# Nanobody mutations at the surface of a Geothrix DUF3768 protein

The target was a DUF3768 domain-containing protein from Geothrix, possibly a single domain of it. The site spanned strands and neighbouring loops, mixing acidic and aromatic side chains.

Target sequence: MVMITRAGIQNERWRRLLSQEHPVSPLYARLYVTRGVHHHPRGYEALRWLLTCPTQTDDGINPWGDCDMLKVVLDGDTFYLKVDCYARSWGPNEASEDPANDEMTTRVYTCMLAGEY

Starting nanobody: QVQLVESGGGLVQAGDSLTLSCAASGRIYSIKAMGWFRQHPGKEREFVASIVLRVGITYYADSVKGRFTISRDDVKNMVYLQMNSLKPEDTAVYYCAASRLNPNLDSPDWYKYWGQGTQVTVSS

Computed backbone of the complex, before any changes:
Amino acid sequence: MVMITRAGIQNERWRRLLSQEHPVSPLYARLYVTRGVHHHPRGYEALRWLLTCPTQTDDGINPWGDCDMLKVVLDGDTFYLKVDCYARSWGPNEASEDPANDEMTTRVYTCMLAGEY
Amino acid sequence: QVQLVESGGGLVQAGDSLTLSCAASGRIYSIKAMGWFRQHPGKEREFVASIVLRVGITYYADSVKGRFTISRDDVKNMVYLQMNSLKPEDTAVYYCAASRLNPNLDSPDWYKYWGQGTQVTVSS
């Protein structure tokens, strides 16, 4: 069992907030669905599972406790939900310097098929 | 915060094999992806290969697919590029790169950390 980091706690908090029906500010968290998931017969079922499932602490998918990737297999197809913690100020290549600090971090969640990775 | 040091470059003949190594040190526990890029004289850096460390998924430029293999050694915190069937067109400075983001792109813009490079020269 892997201990959840401070960043992992926030990654899980915002994942749960994105699963709810009220708005989440795009400054804090954004959700994207790839074309493959959108067109897959069970793509939105996979997305709902990945947004609502319990925290995955298995060291196979979450070895550092950051909770920054989840997976589900439906009909033999592997779906991921990954999160990238971007710096607020900038740019697609700027990682947050402190992912546990929500005021410095924009979390981008992406649901994708493994083949789209 | 993260230091990358390449090794294993050199002068070889066409058809030879060569293994490049990249040692990562510093705050390496949050690195999500590592890759190899190369820069031919007078040109921009181009993608060679990358690996997503969490899941082991690898990507290759078309020009090296089937000849080059990227791999990792989690015990030694090393990433390798095995280069087989080398051609004169593979002559370049090879750079190791790393990202704390989980990119699915072959662009150098996604990688924050870079080594100083190692020269590979393939004579005909």

All structures and effects described here were predicted computationally, and none was measured. Each variant was built on and compared with the current lead, initially the starting nanobody. Mutations are always the binder's, and numbering is sequential along each chain.

## 1. N102S

N102S, in CDR3, was predicted to improve binding and was kept. Asparagine had rested against target Lys82 and Tyr117, hydrogen-bonding to Tyr117 and, through its backbone, to Asp84. Serine gave up Tyr117 but bonded to Lys82 and Asp84 through both side chain and backbone, suggesting that a small hydroxyl suited this charged pair.

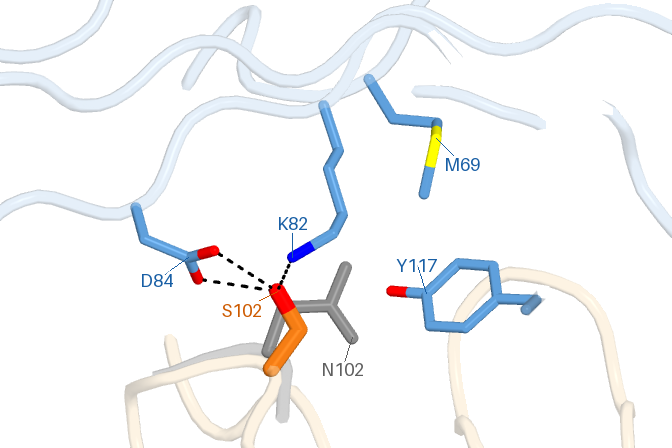
N102S, with the old side chain in gray, the new in orange, and target Met69, Lys82, Asp84 and Tyr117 in blue. In every panel, a dashed line is a polar contact in that particular model; the text follows the consensus of the predictions, so the two can differ.

## 2. Y29S/S30R/D109E

With Y29S/S30R/D109E the modelled interaction got stronger, and all three were carried forward. In CDR1, Ser29 lost the tyrosine's contact with target Trp64, while Arg30 reached that ring and formed a salt bridge with Asp66. Glu109 in CDR3 retained the backbone hydrogen bond to target Asn93. The new charge pair may have helped, but was not isolated.

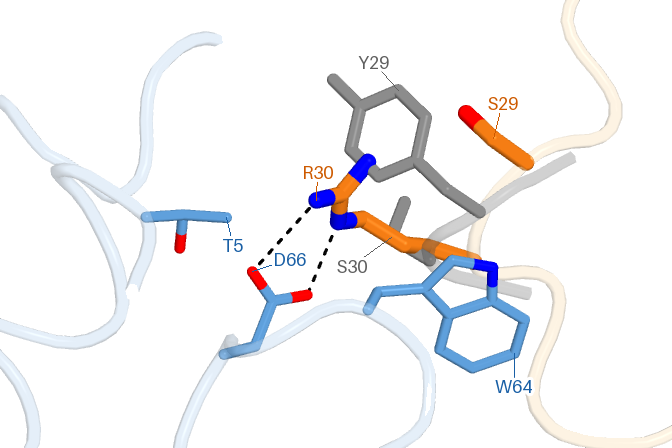
Y29S and S30R near target Trp64 and Asp66.

## 3. R100I/Y111P

The predicted effect of R100I/Y111P, both in CDR3, was negative. Ile100 settled against target Ala95, but Pro111, which lacks an amide hydrogen, lost the backbone bond to target Asn93. The pose also shifted, and binder Arg30 left target Trp64 and Asp66 for Ser96 and Pro99. The lost bond was one plausible cost.

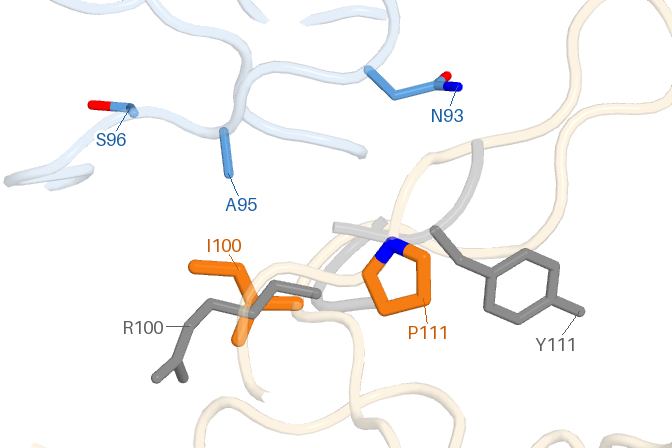
R100I/Y111P with target Asn93, Ala95 and Ser96.

## 4. K32G

K32G, in CDR1, was predicted to impair binding severely. Lysine had formed salt bridges with target Asp68 and Asp84 and a hydrogen bond to the Val83 backbone. Glycine replaced none of these, probably leaving an acidic patch without its counter-charge.

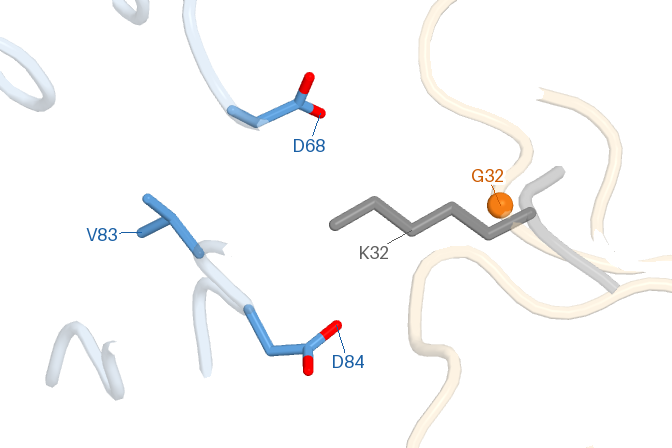
K32G beside target Asp68, Val83 and Asp84.

## 5. L101A

L101A made the modelled interaction much weaker. This CDR3 leucine had nestled among target Asp84, Tyr86, Asn93 and Ala95. With alanine the binder could not be placed reliably, perhaps because a methyl group filled too little of that space.

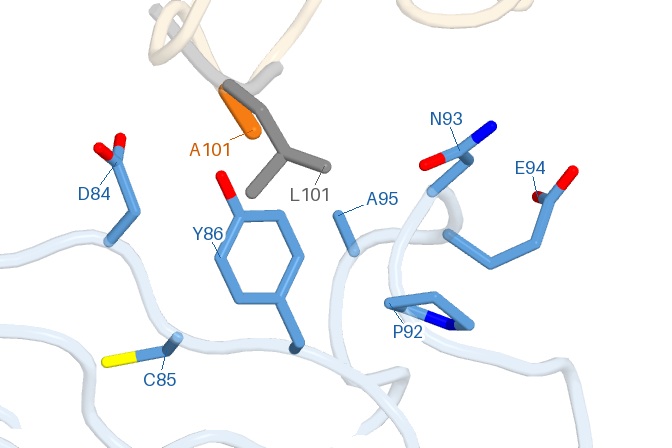
L101A with target Asp84, Tyr86, Asn93 and Ala95.

## 6. L101V

For L101V, the predicted effect was strongly negative. Valine still touched target Asp84, Tyr86 and Ala95 but missed Asn93, which also lost its bond to the backbone of binder Tyr111. Hydrophobicity alone seemed insufficient without leucine's reach and shape.

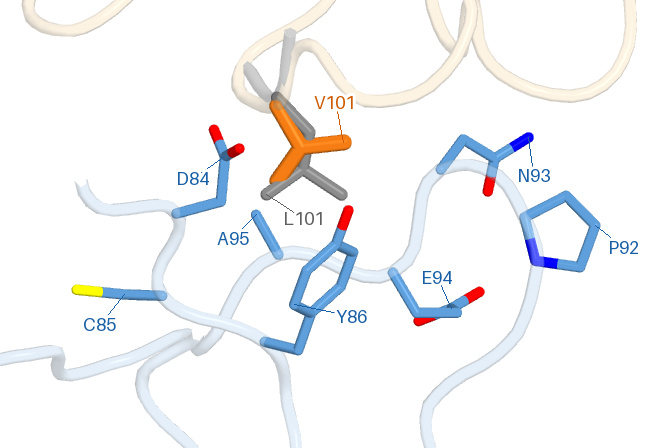
L101V among target Asp84, Tyr86, Asn93 and Ala95.

## 7. Y59F/L101Y/S102P

Y59F/L101Y/S102P greatly impaired predicted binding, and no dependable pose emerged. In CDR2, Phe59 lacked the hydroxyl that had bonded to the backbone of target Tyr117. In CDR3, Tyr101 added bulk, and Pro102 removed serine's hydrogen-bond donors beside target Lys82 and Asp84. Any of these could have contributed.

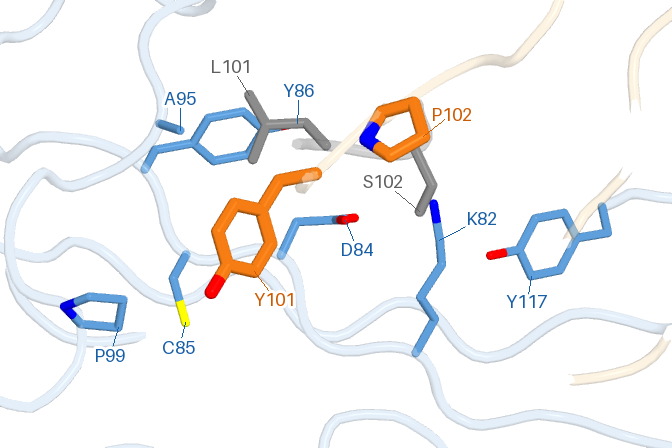
L101Y and S102P near target Lys82, Asp84, Tyr86 and Tyr117.

## 8. L101F/E109R

The modelled interaction got far weaker with L101F/E109R, leaving no trustworthy arrangement to inspect. A rigid ring may have fitted poorly in leucine's place beside target Tyr86, although the charge reversal near target Asn93 could also have mattered.

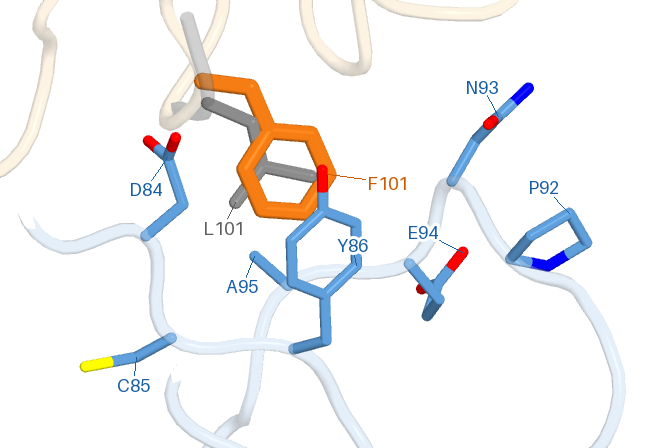
L101F with target Asp84, Tyr86, Asn93 and Ala95.

## 9. R30Y/W110P

R30Y/W110P left predicted binding about unchanged, and the current lead stayed. Tyr30 only grazed target Ala7 and Asp66, losing the salt bridge. Pro110 met target Asn93 instead of Tyr86 and Pro92, and backbone bonds to Asn93 disappeared. New contacts, including a hydrogen bond from binder Arg100 to the target Ser96 backbone, may have compensated.

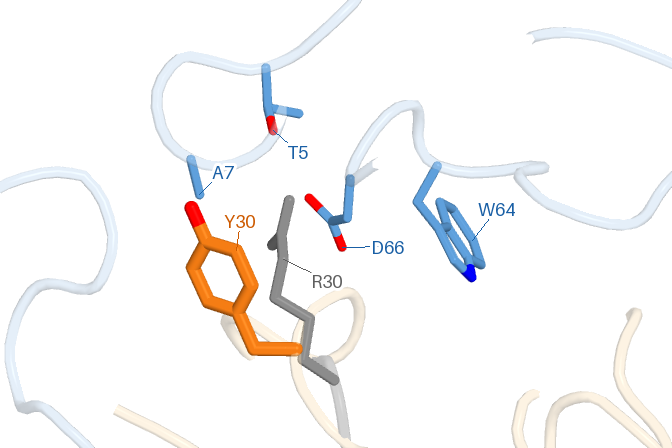
R30Y near target Ala7, Trp64 and Asp66.

## 10. R30T/V52I/R100A

R30T/V52I/R100A had a negative predicted effect. Thr30 lost arginine's hold on target Trp64 and Asp66, whereas Ile52 still lay against target Tyr117 and Ala100 remained at the fringe of Ala95. The salt bridge from binder Lys112 to target Glu94 also vanished, so lost charge pairing was a possible cause.

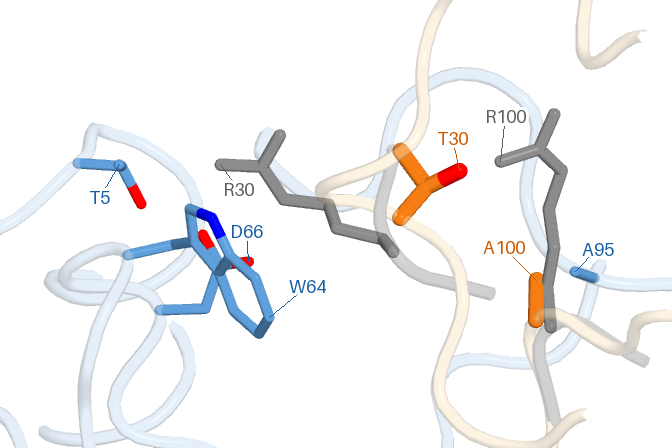
R30T and R100A with target Trp64, Asp66 and Ala95.

## 11. V52P/I57F/P103L

V52P/I57F/P103L weakened the modelled interaction. In CDR2, Pro52 and Phe57 kept contact with target Tyr117, and Phe57 added Ala114. In CDR3, Leu103 leaned on target Tyr86. These gains were perhaps outweighed elsewhere, as binder Arg30, Arg54 and Lys112 lost contacts with target Trp64, Ile61 and Glu94, respectively.

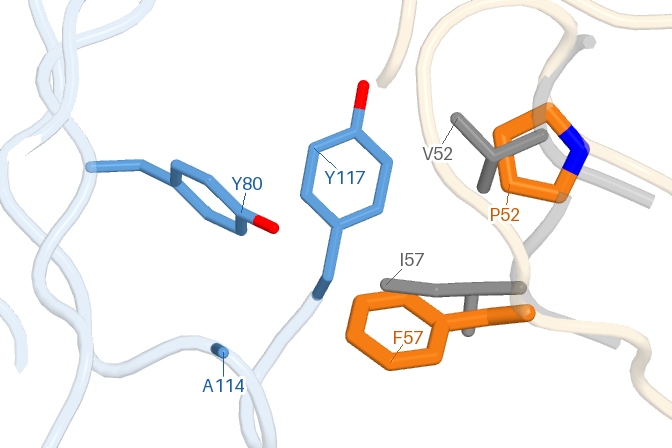
V52P and I57F beside target Tyr80, Ala114 and Tyr117.

## 12. R100L/D106T

The predicted effect of R100L/D106T was positive, making this CDR3 variant the current lead. Leu100 sat against target Ala95, which arginine had only brushed, while position 106 made no lasting contact before or after. Binder Arg30 traded target Trp64 and Asp66 for Pro99 and a hydrogen bond to the Ser96 backbone.

A nonpolar neighbour plausibly suited Ala95. However, variant 3 showed similar changes and fared worse, so its Pro111, the shape of residue 100 or Thr106 here may have made the difference.

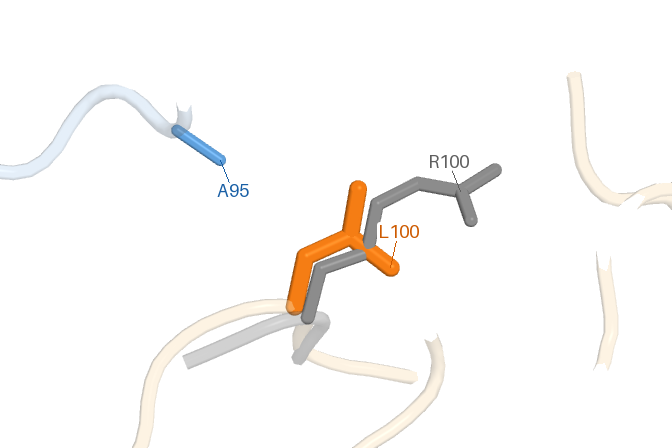
R100L beside target Ala95.

## 13. S102H

S102H was predicted to impair binding. Histidine kept the hydrogen bonds to target Asp84 but merely pressed against Lys82, and binder Leu101 lost contact with target Glu94. The ring was probably too large to link the charged pair as serine had.

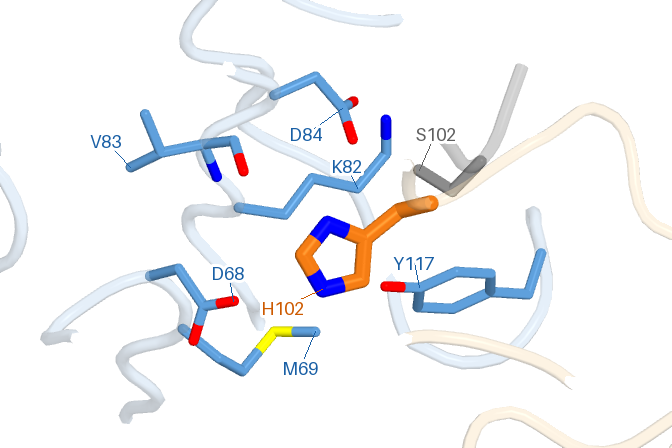
S102H with target Lys82, Asp84 and Tyr117.

## 14. S29Y/R30S

With S29Y/R30S, which restored the starting CDR1, the modelled interaction got weaker. Tyr29 touched target Trp64, as Ser29 by now did, but Ser30 lost arginine's contacts with target Ser96 and Pro99. This supported the CDR1 pair from variant 2, with arginine's reach the likelier contributor.

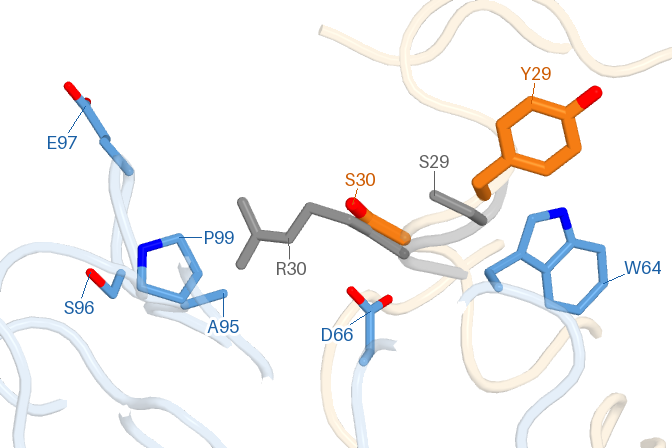
S29Y/R30S near target Trp64, Ser96 and Pro99.

## 15. R27E/R54K

The predicted effect of R27E/R54K was roughly neutral, and neither was kept. Glu27 in CDR1 lost only a glancing contact with target Glu97. Lys54 in CDR2 preserved the bond to the target Ile61 backbone and the Asp68 salt bridge, exchanging Pro63 and Met69 contacts for an Asn62 hydrogen bond and an Asp66 salt bridge. Either long cation appeared to suit this acidic loop.

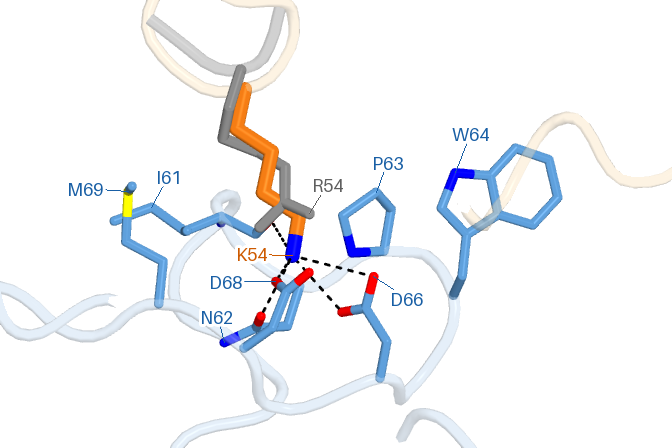
R54K with target Ile61, Asn62, Asp66 and Asp68.

## 16. S102Q

S102Q made the modelled interaction weaker. Glutamine lay against target Lys82 and kept the backbone bond to Asp84, but made neither of serine's side-chain bonds. Binder Lys32 also lost its salt bridge to Asp84, suggesting that the longer side chain disturbed a shared polar network.

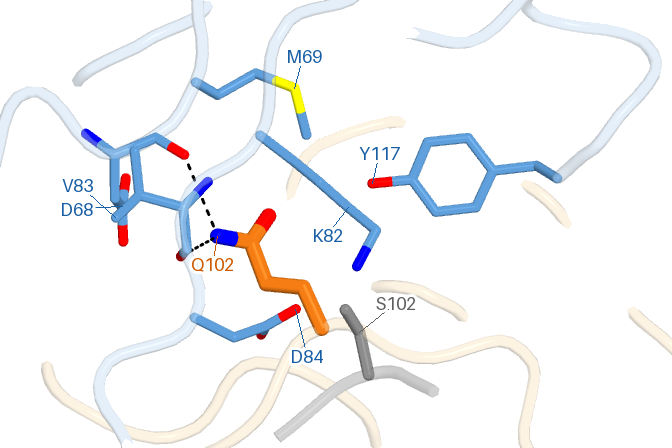
S102Q near target Asp68, Lys82 and Asp84.

## The final design and what the target wants

Variant 12 was the best overall, carrying Y29S/S30R/R100L/N102S/D106T/D109E, and was predicted to bind far better than the start, with a confidently modelled interface.

Final sequence: QVQLVESGGGLVQAGDSLTLSCAASGRISRIKAMGWFRQHPGKEREFVASIVLRVGITYYADSVKGRFTISRDDVKNMVYLQMNSLKPEDTAVYYCAASLLSPNLTSPEWYKYWGQGTQVTVSS

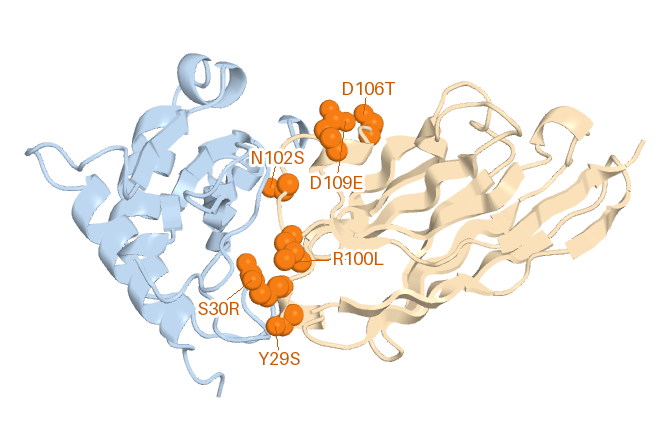
The final complex, with the target in pale blue, the binder in pale orange and the mutated side chains as orange spheres.

The predictions most clearly favored three binder residues around target Asp84: a positive Lys32 bridging it and Asp68, an aliphatic Leu101 filling the space toward Tyr86 and Asn93, and a small, polar Ser102 bonding to it and Lys82.

Less directly, combined mutations favored arginine at binder position 30 and leucine at 100, and allowed arginine or lysine at 54. The preferred models also surrounded target Tyr117 with binder Val52, Val55, Ile57 and Tyr59, and paired binder Lys112 with target Glu94.

The predictions argued against removing the side chain at 32, shortening Leu101 or enlarging Ser102. Aromatics at 101 and prolines at 52, 102 or 111 also fared poorly, though only alongside other mutations.